The target is a GRAM domain-containing protein from Asgard group archaea, possibly a single domain of it.

Target sequence (residues unprefixed): MFKKKSKIILEKFPEEDIIKKQVGANCFGQESKGLRQIRGNGVLILTDEELFFEYWVPEREIHIPIKSINAIEKTKWHLKKTKGRPLLKVNYFNDEGEEDSIAWWVNDVQEWVNVLERKILSS

Starting antibody Fv (heavy chain H:, light chain L:, each numbered sequentially): VH: QVQLQQSGAELVKPGASVKLSCTPSGFIYRANETQWVKQRPEQGLEWIGRIVFVYIVPKYDPKFQGKATITADTSSNTAYLQLSSLTSEDTAVYYCASRPAIISRFTSQLYWGQGTTVTVSS VL: DIEMTQSPSSLGVSVGEKVTMSCKSSQNSPGNFPGENKIAWYQQKPGQSPKLLIYWPSSRESGVPDRFTGTGSGTDFTLTISSVKAEDLAVYYCQQTRGSVYTFGAGTKLELK

All structures and binding effects here are predicted, not measured.

Q: What is the predicted verdict on H:Tyr55 to Ser, L:Pro30 to Val and L:Phe33 to Val?

A: Detrimental. These swaps remove two aromatic rings and a proline, but neither design docks convincingly, so contacts offer no explanation. The starting design remains the reference.

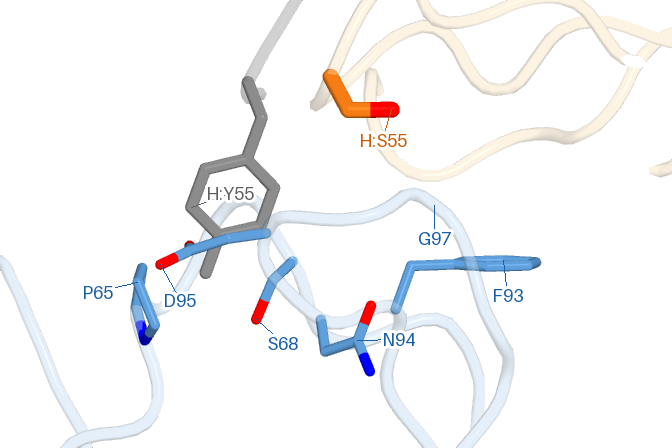
H:Tyr55 to Ser near target Pro65, Phe93 and Asp95, with the old side chain gray, the new orange and the target blue. Each close-up shows one of several predicted models, with close polar atoms joined by dashes; a bond that most other predictions lack is treated as absent in the text.

Q: Is predicted binding diminished with H:Arg30 to Met, H:Val52 to Phe and L:Pro30 to Arg?

A: Yes, diminished. CDR-H1 loses a positive charge, CDR-L1 gains one and CDR-H2 grows bulkier, with still no reliable placement to interpret.

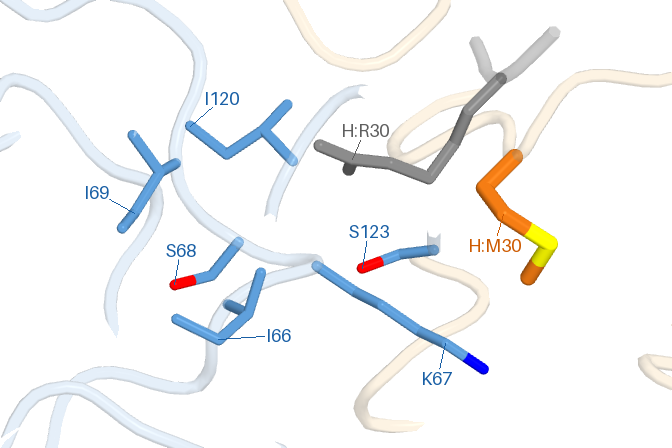
H:Arg30 to Met near target Lys67, Ile120 and Ser123.

Q: Would the binder be expected to bind better or worse after H:Tyr29 to Asp and H:Tyr55 to His?

A: Worse, apparently. Smaller polar residues in CDR-H1 and CDR-H2 leave the docking unresolved and the cause unclear.

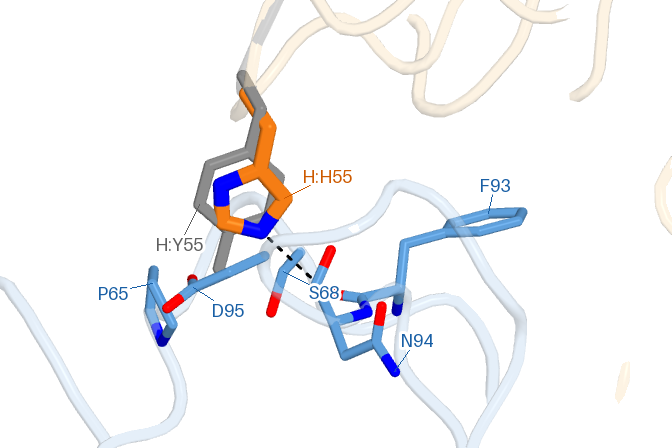
H:Tyr55 to His near target Pro65, Asn94 and Asp95.

Q: We need predicted binding at least as good as the reference's. Does H:Ile103 to Val, with H:Ser104 to Leu and H:Phe106 to Arg, clear that bar?

A: Yes, and surpasses it. A defined interface emerges along CDR-H3. H:Val103 rests against target Glu117, H:Leu104 packs on Val113 and hydrogen-bonds backbone to backbone with Ile72, and H:Arg106 grazes Glu73. The loop seems to pair with a target strand while laying nonpolar side chains on the neighboring helix. All three swaps enter the reference.

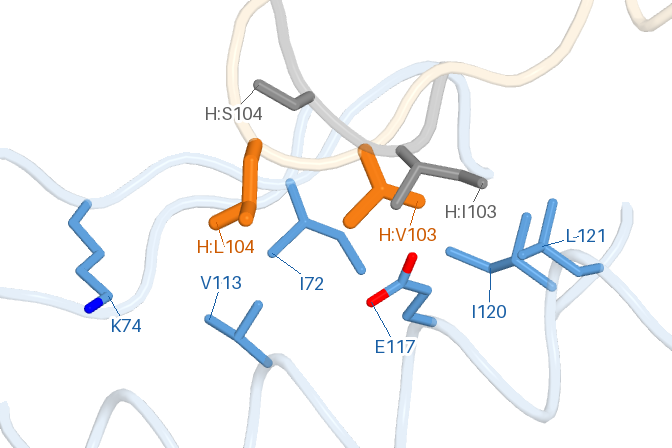
H:Ile103 to Val and H:Ser104 to Leu near target Ile72, Val113 and Glu117.

Q: What happens to predicted binding with H:Glu33 to Leu, H:Leu104 to Gly and H:Arg106 to Tyr?

A: It likely drops sharply, and the docking becomes uncertain. H:Glu33 packed on target Phe93, though close to the like-charged Glu99. Any relief from that repulsion may be outweighed by losing the leucine on Val113 or the positive charge near Glu73.

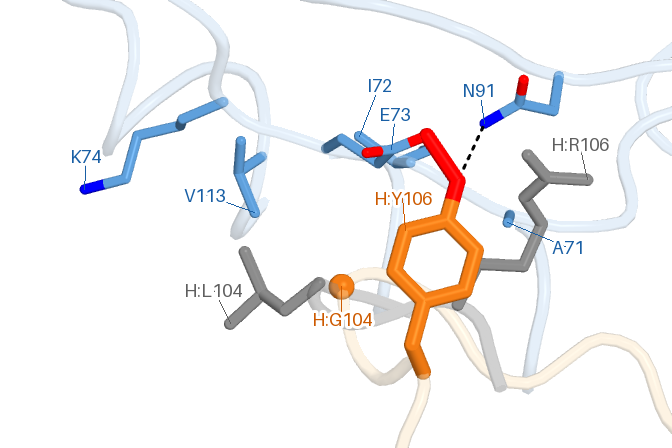
H:Arg106 to Tyr and H:Leu104 to Gly near target Ile72, Glu73 and Val113.

Q: What do we expect if we go with H:Val103 to Tyr, L:Ser100 to Asp and L:Tyr102 to Pro?

A: Predicted binding gets much weaker, with no trustworthy placement. Tyrosine may be too large where valine met target Glu117. The two CDR-L3 residues only brushed Glu98 and Glu99, but aspartate could be repelled there, and proline could bend the loop.

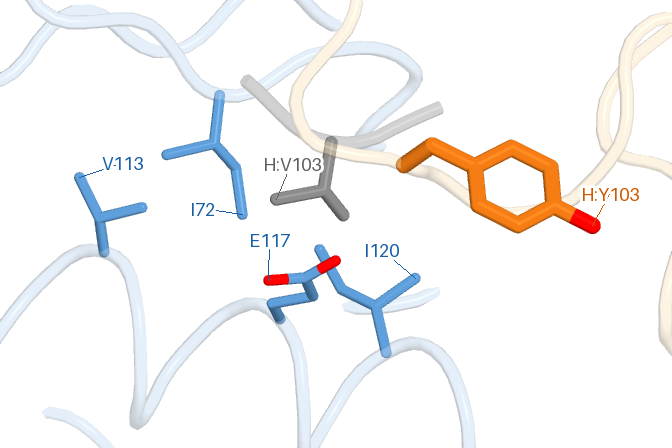
H:Val103 to Tyr near target Ile72, Glu117 and Ile120.

Q: And the predicted verdict on H:Val103 to Ile with H:Leu104 to Gly?

A: Neutral. Isoleucine keeps target Glu117 and also reaches Leu121. Glycine gives up Val113 but retains the backbone bond to Ile72, while H:Arg30 loses its bond to Ile120. Gains and losses may cancel, and glycine is evidently tolerable in this pairing. The reference stands.

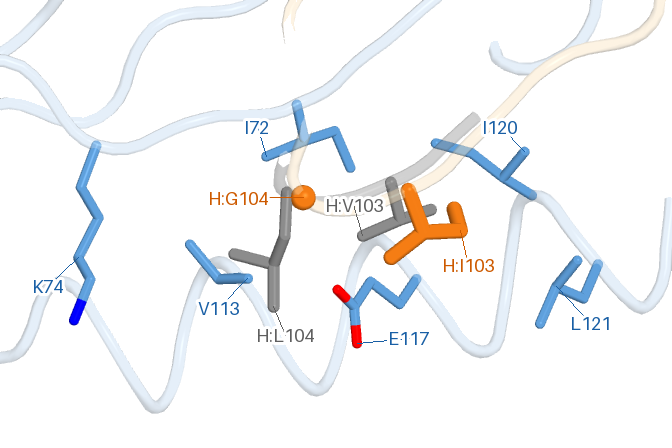
H:Val103 to Ile and H:Leu104 to Gly near target Ile72, Val113 and Leu121.

Q: Is predicted binding diminished with H:Tyr55 to Leu, H:Leu104 to Pro and H:Arg105 to Phe?

A: Yes, greatly, and the binder no longer settles convincingly. H:Tyr55 covered target Pro65, Asn94 and Asp95, whereas H:Arg105 only skimmed Ile72. Proline lacks a backbone NH and could disrupt the pairing with Ile72 that both leucine and glycine allow, though it is not tested alone.

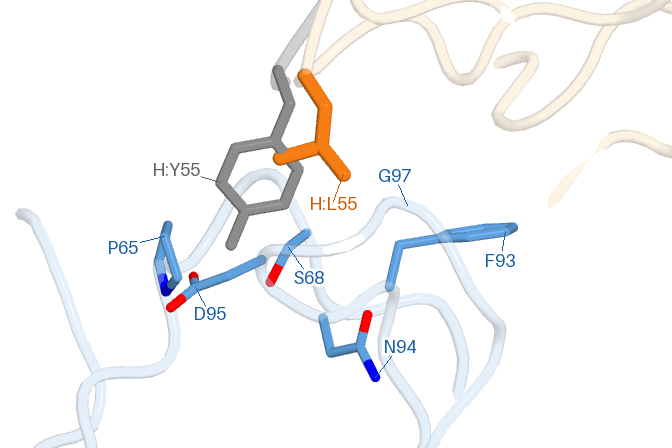
H:Tyr55 to Leu near target Pro65, Asn94 and Asp95.

Q: Should we expect better or worse binding after H:Val54 to Tyr, H:Lys59 to Arg and L:Asn32 to Leu?

A: Much worse, apparently, and the placement is doubtful. Tyrosine may crowd target Lys67 and Ser68, where valine sat. Leucine's side chain cannot reproduce asparagine's hydrogen bond to Asn91. Arginine retains the charge with which lysine bridged to Glu98, making it a less obvious suspect.

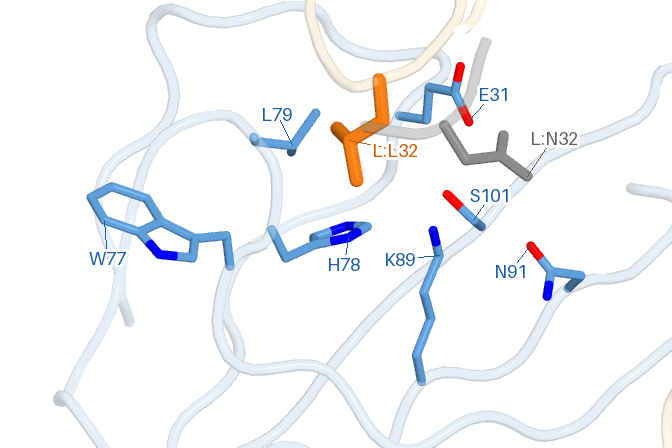
L:Asn32 to Leu, overlaid on the earlier design's pose, near target Trp77, Leu79 and Asn91.

Q: Does H:Ala101 to Val with H:Ile102 to Val at least match the reference's predicted binding?

A: Yes, and far surpasses it. Alanine hardly reached target Ile69, Asn70 and Ile120; valine packs on all three. H:Val102 keeps the backbone bond to Asn70, adds one to Ile72 and rests on Ala71. Valine favors extended backbones, which plausibly suits this strand pairing. Elsewhere, H:Arg50 gains packing on Phe93 and H:Asn32 engages Lys67, although L:Lys38 loses its salt bridge to Glu99. Both swaps join the reference.

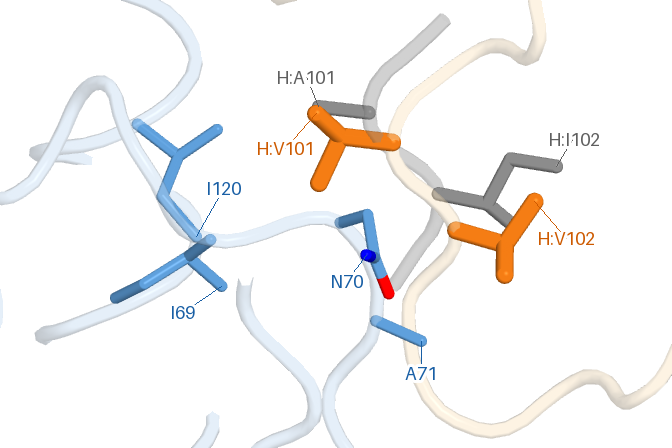
H:Ala101 to Val and H:Ile102 to Val near target Ile69, Asn70, Ala71 and Ile120.

Q: What happens to predicted binding with H:Asn32 to Pro, H:Arg105 to Glu and L:Lys38 to Tyr?

A: It likely goes up. In CDR-H1, proline trades hydrogen bonds with the backbone of target Lys67 and Ile69 for packing on Ser68, Asn70 and Phe93. Neither H:Glu105 nor L:Tyr38 holds a lasting contact, so any contribution from them may be indirect. H:Val103 also gains Ile72, and L:Gly99 bonds to Glu99. This variant becomes the reference.

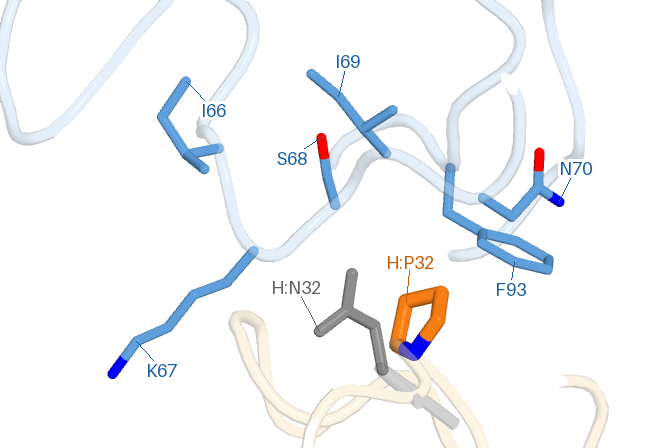
H:Asn32 to Pro near target Ser68, Asn70 and Phe93.

Q: What if we go with H:Tyr55 to Phe, H:Lys59 to Arg and H:Pro100 to Leu?

A: Predicted binding gets much weaker, which the contacts hardly explain. Phenylalanine leaves target Pro65 but gains Ser68 and Phe93, arginine preserves the Glu98 salt bridge, and leucine, like proline, just grazes Asn70. H:Arg30 does release Leu121, and removing proline may loosen CDR-H3.

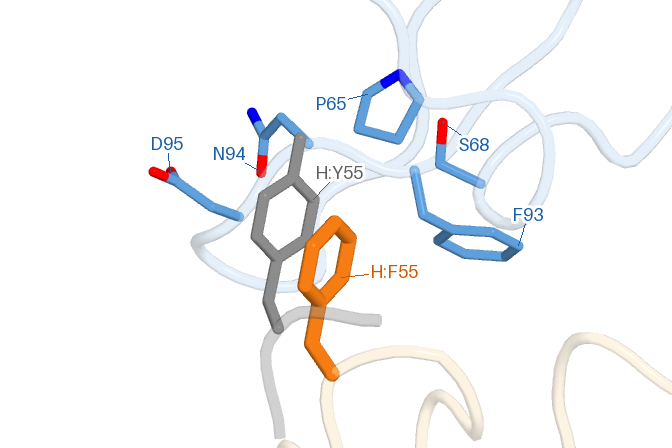
H:Tyr55 to Phe near target Pro65, Ser68 and Phe93.

Q: What is the predicted verdict on H:Tyr55 to Arg with L:Arg98 to Lys?

A: Detrimental. H:Arg55 forms a salt bridge with target Asp95 but sacrifices the ring's broad packing. L:Lys98 loses arginine's salt bridge to Glu31, hydrogen bond to Asn91 and packing on Glu99. Charge alone seems a poor substitute for arginine's reach and branched tip.

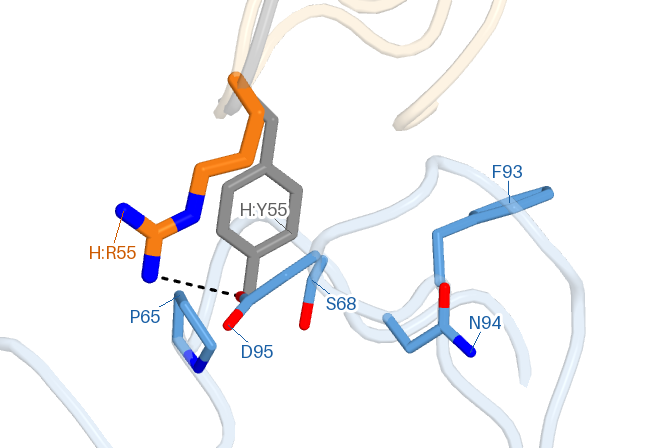
H:Tyr55 to Arg near target Pro65, Asn94 and Asp95.

Q: Is predicted binding diminished with H:Val54 to Leu and H:Arg106 to Phe?

A: Yes, diminished. Leucine meets the same target Pro65, Lys67 and Ser68 as valine. Phenylalanine forfeits the salt bridge arginine now makes with Glu73 and only brushes Glu117. H:Arg30 also shifts from Ile120 and Leu121 to Ile66 and Lys67. The lost bridge is a plausible, but unisolated, cause.

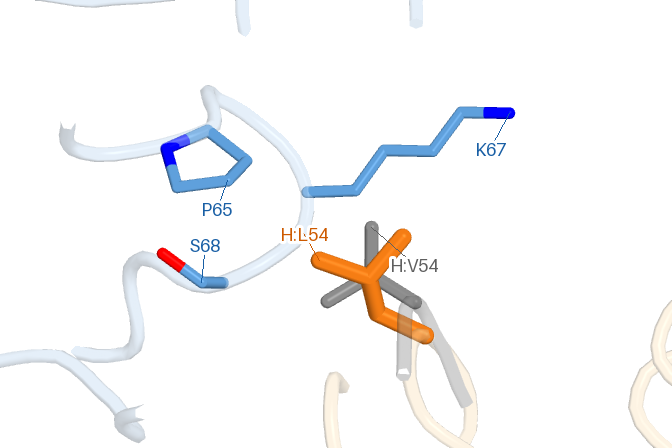
H:Val54 to Leu near target Pro65, Lys67 and Ser68.

The best design overall, predicted to bind far better than the start, carries H:Pro32, H:Val101, H:Val102, H:Val103, H:Leu104, H:Glu105, H:Arg106 and L:Tyr38: VH: QVQLQQSGAELVKPGASVKLSCTPSGFIYRAPETQWVKQRPEQGLEWIGRIVFVYIVPKYDPKFQGKATITADTSSNTAYLQLSSLTSEDTAVYYCASRPVVVLERTSQLYWGQGTTVTVSS VL: DIEMTQSPSSLGVSVGEKVTMSCKSSQNSPGNFPGENYIAWYQQKPGQSPKLLIYWPSSRESGVPDRFTGTGSGTDFTLTISSVKAEDLAVYYCQQTRGSVYTFGAGTKLELK

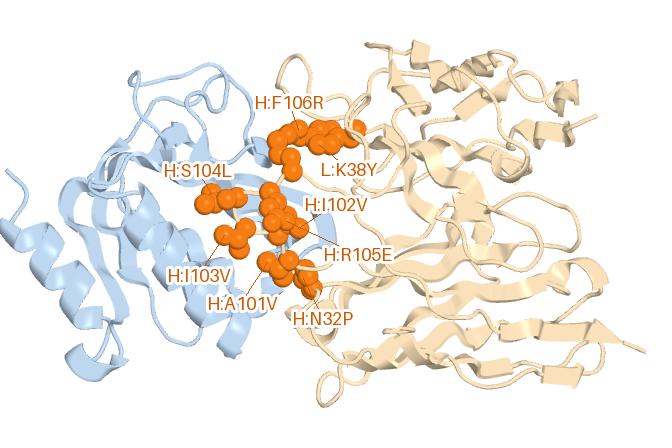
The final complex, with the target pale blue, the binder pale orange and changed side chains as orange spheres.

Q: So what does this target want from a binder?

A: The predictions favor a CDR-H3 whose backbone pairs with target Asn70 and Ile72, with compact branched side chains at H:101 to H:103 and, less strictly, leucine at H:104. Around it, they favor H:Pro32 against Phe93, a small nonpolar H:Val54, the H:Tyr55 ring over Pro65, Asn94 and Asp95, and H:Arg30 bonding to the backbone of Ile120 and Leu121. Positive side chains meet the target's glutamates: H:Arg106 at Glu73, H:Lys59 at Glu98, H:Arg99 at Glu99 and L:Arg98 at Glu31.

They disfavor aromatic bulk at H:54, H:103 or H:106, proline at H:104, replacing H:Tyr55 and assuming lysine and arginine are interchangeable. Because every variant combines swaps, each single-position preference remains an inference.